# Changing an antibody's grip on a helix-turn-helix regulator

One arginine stands out on the target, a helix-turn-helix transcriptional regulator from a Chloroflexota bacterium. It projects from a helix and meets both chains of the starting antibody Fv through packing, a salt bridge and hydrogen bonds. All structures and binding effects here are computed, and only experiments could confirm them.

Target sequence: MAGMSGRRRPLTARLEPHAVWERLNRLNMTQNELARLAGISSGYLSQLMTDRRRPGPETRRRLLEVLAAGFDDLFVLEAACEP

Starting antibody: VH: EVQLVQSGAEVKKPGASVKVSCKASGYTITGYFTYWVRQAPGQGLEWIGEIVARYGVKNFNEKFKSRATLTVDTSTSTAYLELSSLRSEDTAVYYCARNIYMRYWGQGTLVTVSS VL: DIQMTQSPSSLSASVGDRVTITCKASQNIYKILAWFQQKPGKAPKGLIYSATRLRSGVPSRFSGSGSGTDFTLTISSLQPEDFATYYCQQSMGISITFGQGTKVEIK

Co-folded model of the target and the binder:
């Protein structure tokens, strides 16, 4: 990348959509139902699933609880390298 | 730290039942799936079923559904598999496993079914 | 049920070799596949989840690739401790199924 700024972006947690689908399937739960139980809008969850947004700590905690999963099951720590 | 410790080896006669325990430590068992998998001697892995106590969800391999009972005792943090009407082909090591994609495994319980 | 066909069923290799094991699903499982290593007398150990994600603590010589129906586990440089049986596993269907296993032996 030619426009390097001299500072790297901090690591953020990206939601892994295939892990979410695996959990929803086994729980017989819809994505809309996940959003409701996690206390977030279905639109926001859709943005998390498509990596348009990345969740903060409270949303991460709620998703882990609802989906009966551990952090390394649902999330990958990555730098957000998008313009 | 997550650990799954299973009950000891069992020898049973055909027609009997066996109840294998899986004691969980390092986490709250009610909030996670517990999976049960078996492996006959020299054979591959075969999924039996799974349970998550928080939701009361149980899923079974149809092969075992009529004979397998899955429970969780939340007060002792212990999951149980009970398999009834045992046959010689049920001789296997029985494993419990936890979490998405079976990340953590118990040490296994050998169940031998013989006359 | 979704059937997983694993190949080869066994192979012999030398330390340092590149080893490739494949699994084919009978229908689309997206990336809902895991790889396990099992040594004699031991429980299986998770290596890869979501088809390509390396479990923490697993050596970087292990990698997974594929999506849909065709999946590959690769060991880039085989080490003595890698002699084991390897299984793929899908959980896209309600019934979880495993490949029949691939035994990796020292030549």
């Amino acid at each position: 990348m030619a426009g390097m700024s001299g500072r790297r972006r901090p690591l953020t947690a990206r939601l892994e959509p295939h892990a979410v689908w695996e959990r929803l399937n086994r729980l017989n739960m819809t994505q809309n139902e996940l959003a409701r139980l996690a206390g977030i809008s279905s639109g926001y969850l859709s943005q998390l699933m498509t990596d348009r947004r990345r969740p903060g700590p409270e949303t991460r905690r709620r998703l882990l609880e609802v989906l009966a999963a551990g952090f390394d099951d649902l999330f990958v720590l990555e730098a957000a390298c998008e313009p | 730290e997550v650990q799954l410790v299973q009950s000891g080896a069992e020898v049973k006669k055909p027609g009997a039942s066996v109840k294998v325990s899986c004691k969980a430590s390092g986490y709250t068992i009610t909030g996670y799936f517990t999976y049960w998998v078996r492996q006959a001697p020299g054979q591959g892995l075969e999924w039996i079923g799974e349970i998550v106590a928080r939701y009361g969800v149980k899923n079974f391999n149809e092969k075992f559904k009529s004979r397998a009972t899955l429970t969780v005792d939340t007060s002792t943090s212990t999951a149980y598999l009970e398999l009834s009407s045992l046959r010689s082909e049920d001789t296997a090591v029985y494993y419990c496993a936890r979490n998405i994609y079976m990340r953590y495994w118990g040490q296994g319980t050998l169940v031998t079914v013989s006359s | 049920d979704i059937q997983m066909t694993q190949s080869p069923s066994s192979l012999s290799a030398s330390v340092g070799d590149r080893v490739t094991i494949t699994c084919k699903a009978s229908q689309n499982i997206y990336k809902i596949l895991a790889w396990f290593q099992q040594k004699p007398g031991k429980a299986p150990k998770g290596l890869i989840y979501s088809a390509t994600r390396l479990r923490s603590g697993v050596p970087s010589r292990f990698s997974g690739s594929g999506s849909g129906t065709d999946f590959t586990l690769t060991i880039s440089s085989l080490q003595p401790e890698d002699f084991a049986t390897y299984y793929c596993q899908q959980s896209m269907g309600i019934s979880i199924t495993f490949g029949q296993g691939t035994k990796v032996e020292i030549k």

That arginine is Arg26. Numbering runs sequentially along each chain rather than by an antibody scheme. Binder residues are marked heavy-chain or light-chain, and unmarked residues belong to the target. Each candidate is built from, and compared with, the parent sequence, meaning the best design so far.

## Candidate 1

Q: Do light-chain Y49D and I94F make this antibody a weaker binder?

A: No, predicted binding is about the same, and the parent sequence stays. Light-chain position 49, in the framework, loses its hydrogen bond to the Asp72 backbone. Light-chain position 94 still bonds to Arg26 through its own backbone, a contact that needs no particular side chain.

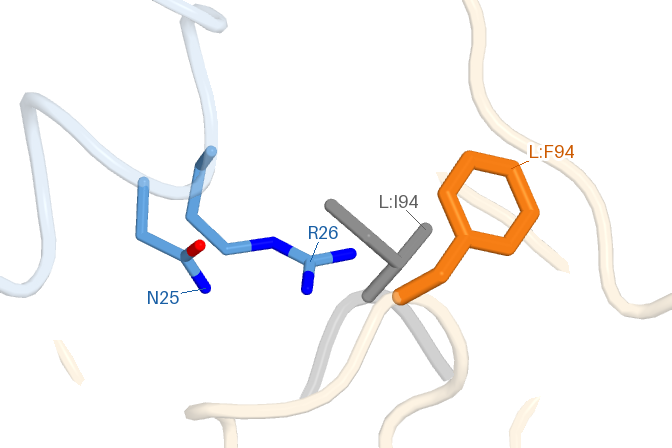
Light-chain I94F, with the old side chain gray, the new one orange, and target Asn25 and Arg26 blue. Dashes in these pictures mark polar contacts in a single prediction; only those that persist from model to model count as bonds in the text.

## Candidate 2

Q: How would heavy-chain F33E change the interaction with the target?

A: It is predicted to weaken it. The CDR-H1 phenylalanine lies against Arg23, Arg26 and Leu27. Glutamate trades that packing for a salt bridge to Arg23, which loses its hydrogen bond with heavy-chain Tyr35. A charge pair apparently cannot replace the ring's broad surface.

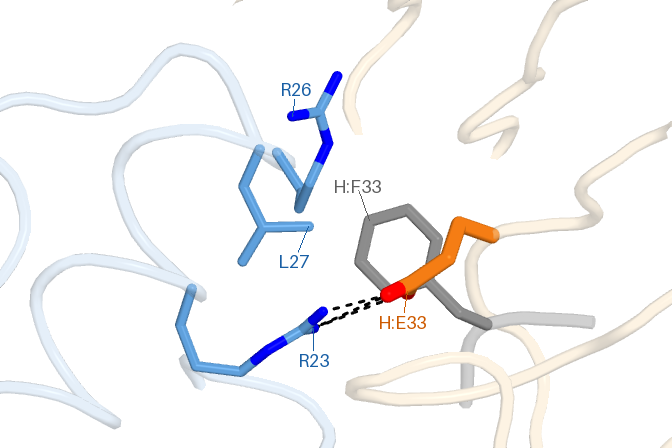
Heavy-chain F33E with target Arg23, Arg26 and Leu27.

## Candidate 3

Q: How would binding shift if the antibody took on heavy-chain Y32L and light-chain S91W?

A: It would weaken, by prediction. The leucine keeps contact with Ala69 and adds Ala68. The tryptophan, in CDR-L3, rests against Glu22 and Arg26 but lacks serine's hydrogen bonds to them. Those lost bonds are a plausible cause, although neither change is tested alone.

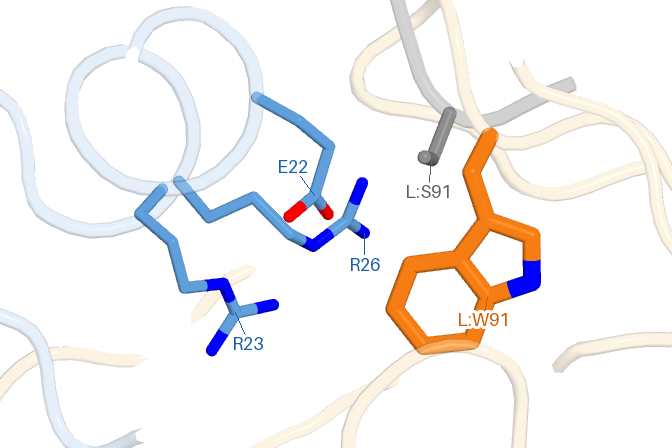
Light-chain S91W with target Glu22, Arg23 and Arg26.

## Candidate 4

Q: Does heavy-chain Y32M damage binding to the target?

A: It doesn't; modelled binding is stable. Methionine covers Ala69 as tyrosine does, suggesting that this small nonpolar contact needs no aromatic ring. With no clear gain, the change is not kept.

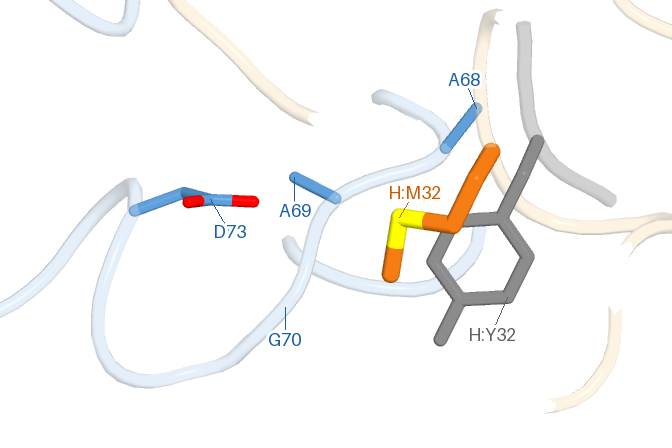
Heavy-chain Y32M with target Ala68, Ala69, Gly70 and Asp73.

## Candidate 5

Q: Do heavy-chain Y32H and Y55P make the antibody a weaker binder?

A: No, computed binding is essentially unchanged, and neither change is adopted. Histidine still meets Ala69. Proline, in CDR-H2, stays against Leu27 but gives up tyrosine's hydrogen bond to the Val66 backbone, so that bond seems dispensable in this pairing.

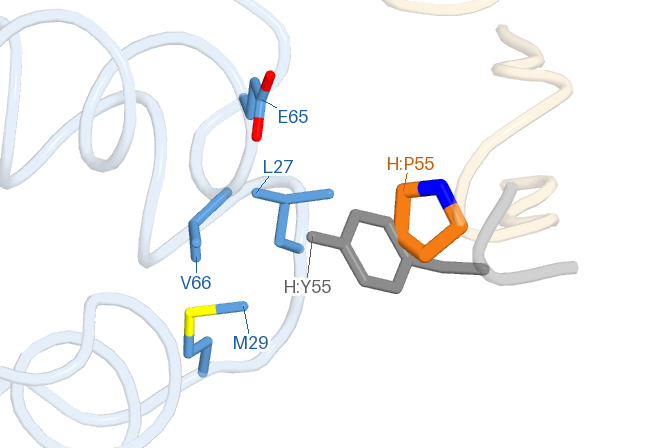
Heavy-chain Y55P with target Leu27, Met29, Glu65 and Val66.

## Candidate 6

Q: How would heavy-chain E50V and Y101Q alter the interaction?

A: They are predicted to weaken it greatly. In the parent sequence, heavy-chain Glu50 forms a salt bridge with Arg26, and heavy-chain Tyr101 leans on Glu22. This candidate cannot be placed reliably on the target, so its contacts are unknown. Removing the arginine's charge partner is a likely cost, but the glutamine may also contribute.

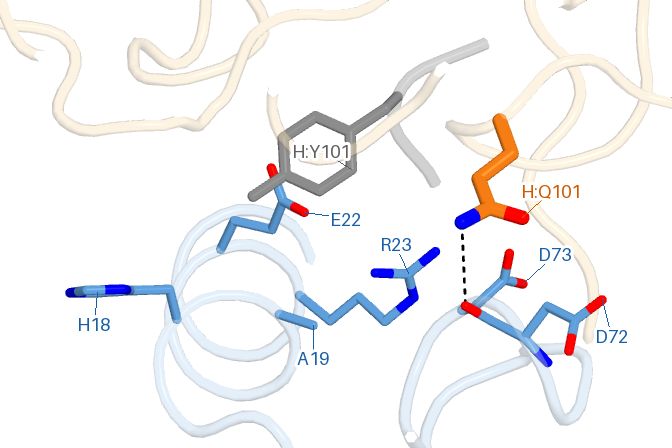
Heavy-chain Y101Q with target residues including Glu22, Arg23 and Asp73.

## Candidate 7

Q: How would binding shift with heavy-chain N99D and light-chain M92Y?

A: It is expected to strengthen, and both changes enter the parent sequence. In CDR-H3, asparagine's hydrogen bond to Asp73 gives way to an aspartate pressed against that same acid, normally an unfavorable pairing. Light-chain position 92 loses its backbone hydrogen bond to Asn25 and only grazes Glu22. These contacts do not explain the gain, and neither change can take sole credit.

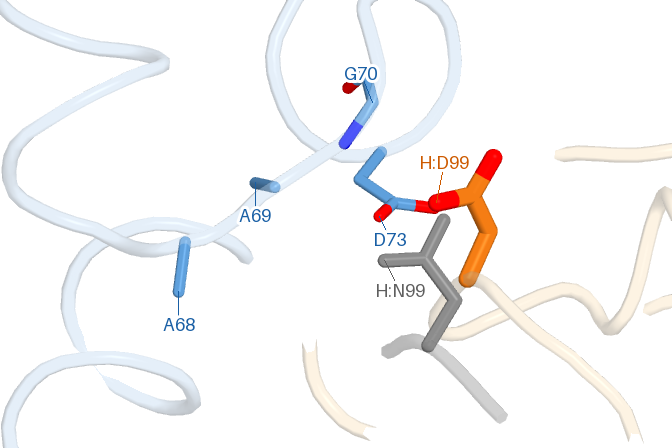
Heavy-chain N99D with target Ala68, Ala69, Gly70 and Asp73.

## Candidate 8

Q: Do heavy-chain I100V and light-chain Y30N damage binding?

A: They do; predicted binding suffers. Valine keeps Arg23 and Asp73 within reach but loses isoleucine's contact with Glu22 and its backbone hydrogen bond to Asp73. Asparagine scarcely reaches His18, where the tyrosine rests. Both side chains shrink, and either loss of coverage could matter.

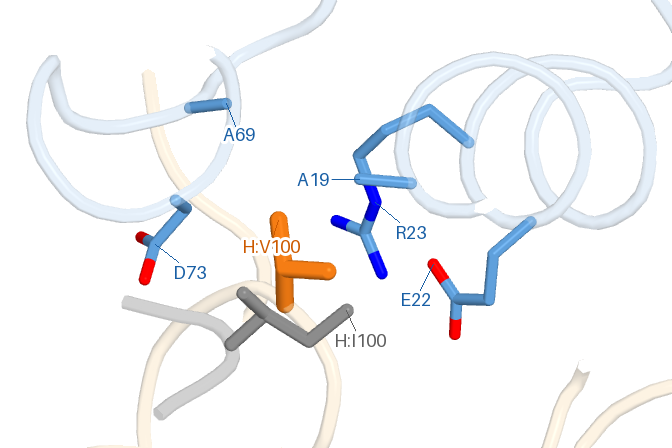
Heavy-chain I100V with target residues including Glu22, Arg23 and Asp73.

## Candidate 9

Q: Does heavy-chain Y101D make the antibody a weaker binder?

A: Yes, weaker in the prediction. In the current parent sequence this tyrosine lies against Asp73. Aspartate removes the ring and puts another negative charge near that acid, alongside heavy-chain Asp99, probably adding repulsion. Arg23 also loses its contacts with heavy-chain Phe33 and Tyr35.

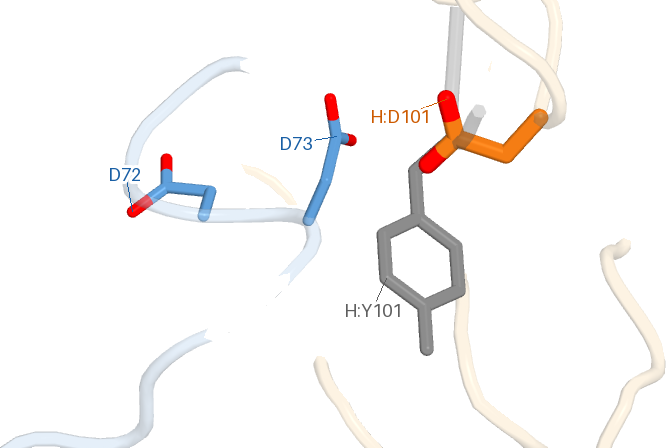
Heavy-chain Y101D with target Asp72 and Asp73.

## Candidate 10

Q: How would heavy-chain V52F change the interaction?

A: It would sharply weaken the modelled interaction. The CDR-H2 valine only brushes Leu27 and Ala68, whereas phenylalanine presses on both. Meanwhile, heavy-chain Phe33 loses Ala68, and heavy-chain Ile100 loses its backbone bond to Asp73. The ring may act as a wedge, making contacts at its neighbors' expense.

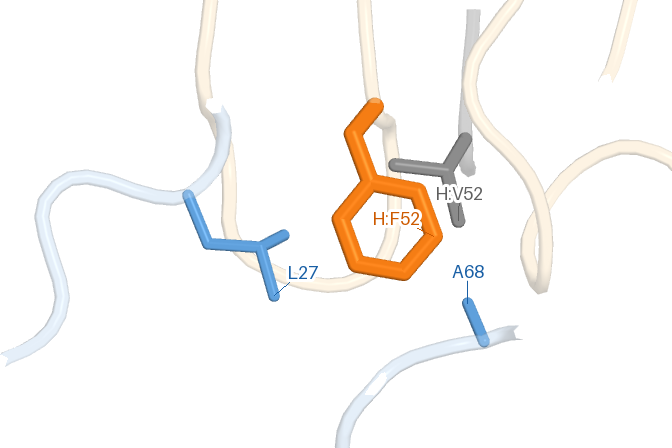
Heavy-chain V52F with target Leu27 and Ala68.

## Candidate 11

Q: How would binding shift if the antibody took on heavy-chain Y101W?

A: It is predicted to weaken. Tyrosine sits against Asp73, but the larger tryptophan settles on His18, Ala19 and Glu22 instead. The backbone bond from heavy-chain Ile100 to Asp73 also disappears. New contacts on the helix apparently fail to repay those lost around the aspartate.

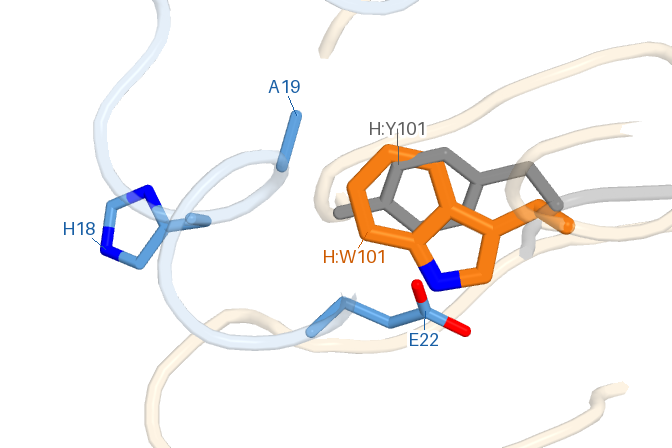
Heavy-chain Y101W with target His18, Ala19 and Glu22, the old binder overlaid on the new pose.

## Candidate 12

Q: Do heavy-chain V52G and light-chain R53K harm binding?

A: They don't; computed binding holds steady, and the parent sequence stays. Glycine gives up only marginal contacts. Lysine, in CDR-L2, keeps contact with Val76, avoids arginine's closeness to the like-charged Arg14, and forms a salt bridge with Glu78. The two effects may be small or may cancel.

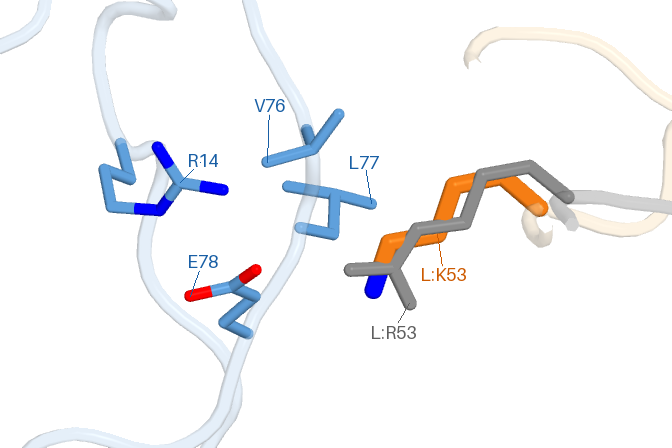
Light-chain R53K with target Arg14, Val76, Leu77 and Glu78.

## Candidate 13

Q: Does heavy-chain Y35I make the antibody a weaker binder?

A: No, predicted binding is about the same, and the change is not kept. Isoleucine loses tyrosine's hydrogen bond to Arg23 and finds no lasting contact of its own. Heavy-chain Asp99 gains a salt bridge with Arg23, which may compensate.

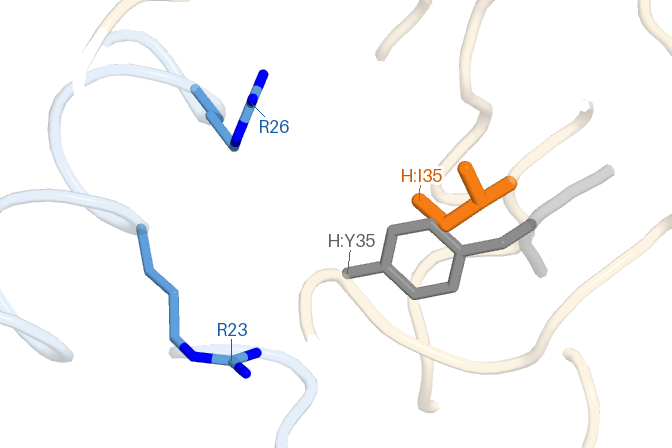
Heavy-chain Y35I with target Arg23 and Arg26.

## Candidate 14

Q: How would heavy-chain R98M and D99N affect the interaction?

A: They are expected to weaken it severely. The arginine only skims Gly70, and methionine makes no stable target contact. The restored asparagine regains its hydrogen bond to Asp73, while heavy-chain Ile100 loses its backbone bond there and its contact with Glu22. CDR-H3 may be shifting shape, but the two changes cannot be separated.

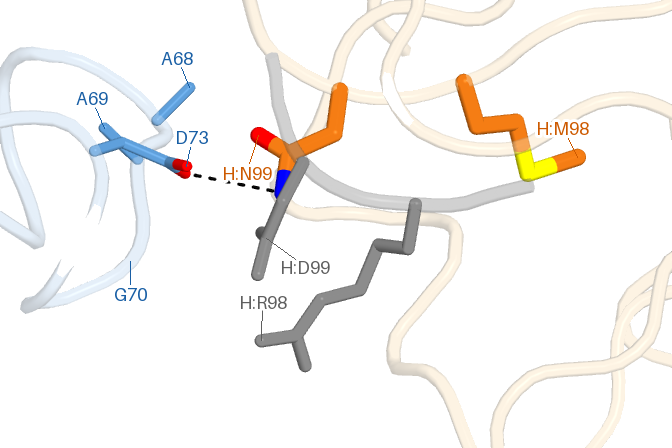
Heavy-chain R98M and D99N with target Ala68, Ala69, Gly70 and Asp73.

## Candidate 15

Q: How would binding shift with heavy-chain Y32G?

A: Modelled binding weakens. Glycine gives up tyrosine's packing against Ala69 and hardly reaches Ala68. Heavy-chain Ile29 picks up both alanines, apparently without making up the loss. Since methionine is tolerated here, as is histidine in a pair, the position seems to need some bulk more than tyrosine itself.

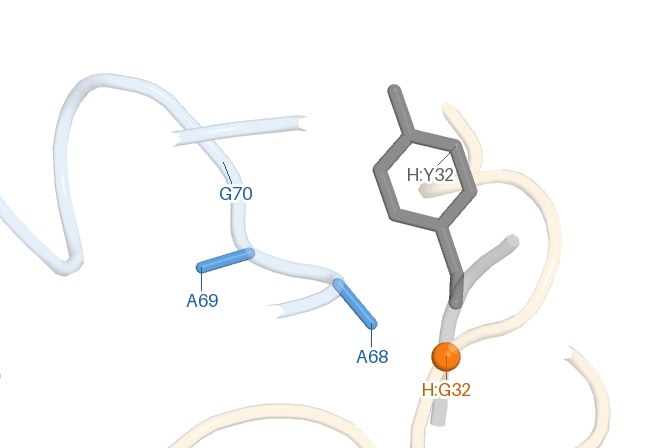
Heavy-chain Y32G with target Ala68, Ala69 and Gly70.

## Candidate 16

Q: Does light-chain R53Y damage binding to the target?

A: It doesn't; predicted binding improves, and the change joins the parent sequence. Tyrosine retains Val76, removes a positive charge near Arg14, and both lies against Glu78 and hydrogen-bonds to it. Lysine also reaches Glu78 in candidate 12, without a net gain for that pair, so the ring's added packing may be what helps.

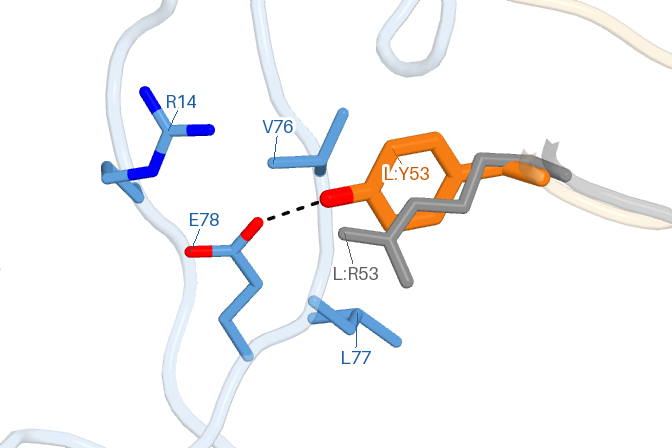
Light-chain R53Y with target Arg14, Val76, Leu77 and Glu78.

## Candidate 17

Q: Does light-chain I32Y make the antibody a weaker binder?

A: Yes, it is computed to be weaker. The CDR-L1 isoleucine fits against His18 and Ala19, while tyrosine spans His18, Trp21 and Glu22. Heavy-chain Ile100 loses its hold on Asp73, and heavy-chain Phe33 leaves Arg23, suggesting that the extra bulk shifts the target.

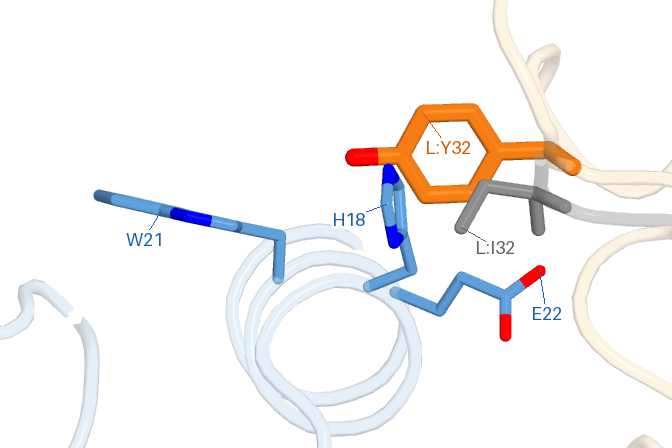
Light-chain I32Y with target His18, Trp21 and Glu22, the old binder overlaid on the new pose.

## Candidate 18

Q: How would heavy-chain G31K and light-chain Y49R change the interaction?

A: They are predicted to weaken it. Lysine, like the glycine it replaces, makes only glancing contact. Arginine exchanges tyrosine's hydrogen bond with Asp72 for bonds to the Asp72 and Phe75 backbones, and lies against Asp72 and Asp73. However, heavy-chain Tyr101 loses Asp72, and light-chain Tyr53 loses its packing against Glu78. Those losses may outweigh the gains, though either change could be responsible.

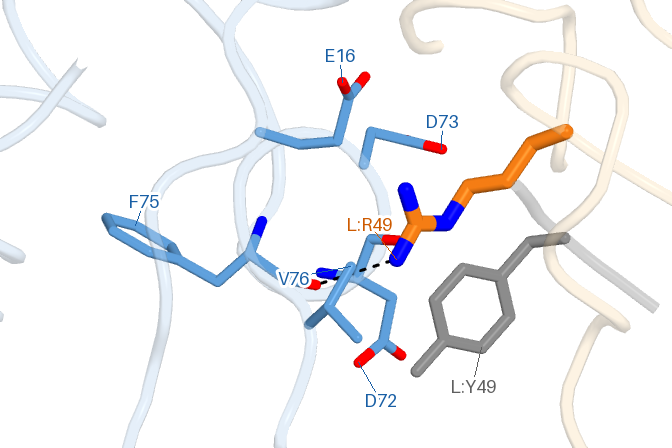
Light-chain Y49R with target residues including Asp72, Asp73 and Phe75.

## What this target wants from a binder

The best design is candidate 16, which carries heavy-chain N99D with light-chain M92Y and R53Y. It is predicted to bind far better than the starting antibody, with a confidently modelled interface.

Its sequence: VH: EVQLVQSGAEVKKPGASVKVSCKASGYTITGYFTYWVRQAPGQGLEWIGEIVARYGVKNFNEKFKSRATLTVDTSTSTAYLELSSLRSEDTAVYYCARDIYMRYWGQGTLVTVSS VL: DIQMTQSPSSLSASVGDRVTITCKASQNIYKILAWFQQKPGKAPKGLIYSATYLRSGVPSRFSGSGSGTDFTLTISSLQPEDFATYYCQQSYGISITFGQGTKVEIK

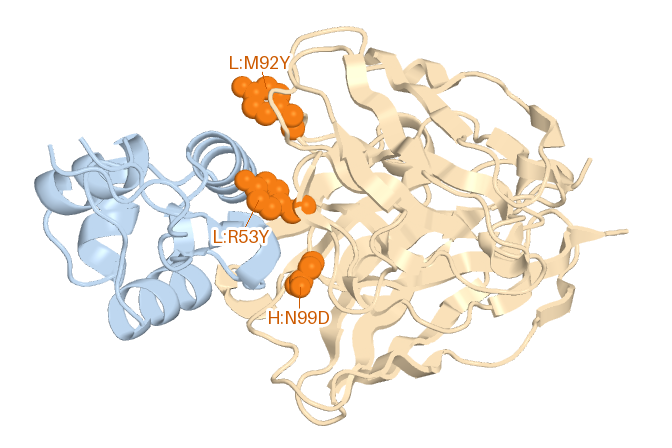
The final complex, with the target pale blue, the binder pale orange, and side chains that differ from the start as orange spheres.

The predictions favor surrounding Arg26 with an aromatic ring at heavy-chain 33, probably an acid at heavy-chain 50, and backbone hydrogen bonds from light-chain 93 and 94. Around Asp72 and Asp73, they favor keeping heavy-chain Arg98, Asp99, Ile100 and Tyr101 together, although only the tyrosine is tested alone. Heavy-chain Arg103 and light-chain Arg55 supply salt bridges to Asp72. The unexplained benefit of heavy-chain Asp99 and light-chain Tyr92 is established only for the pair.

Elsewhere, the predictions prefer tyrosine at light-chain 53 against Val76 and Glu78, and enough side chain at heavy-chain 32 to cover Ala69. They disfavor acids at heavy-chain 33 and 101, and larger aromatic replacements at heavy-chain 52, heavy-chain 101 and light-chain 32. Each of those larger rings adds local contacts while the backbone bond from heavy-chain Ile100 to Asp73 disappears, so a new contact is best weighed against what the rest of the interface gives up.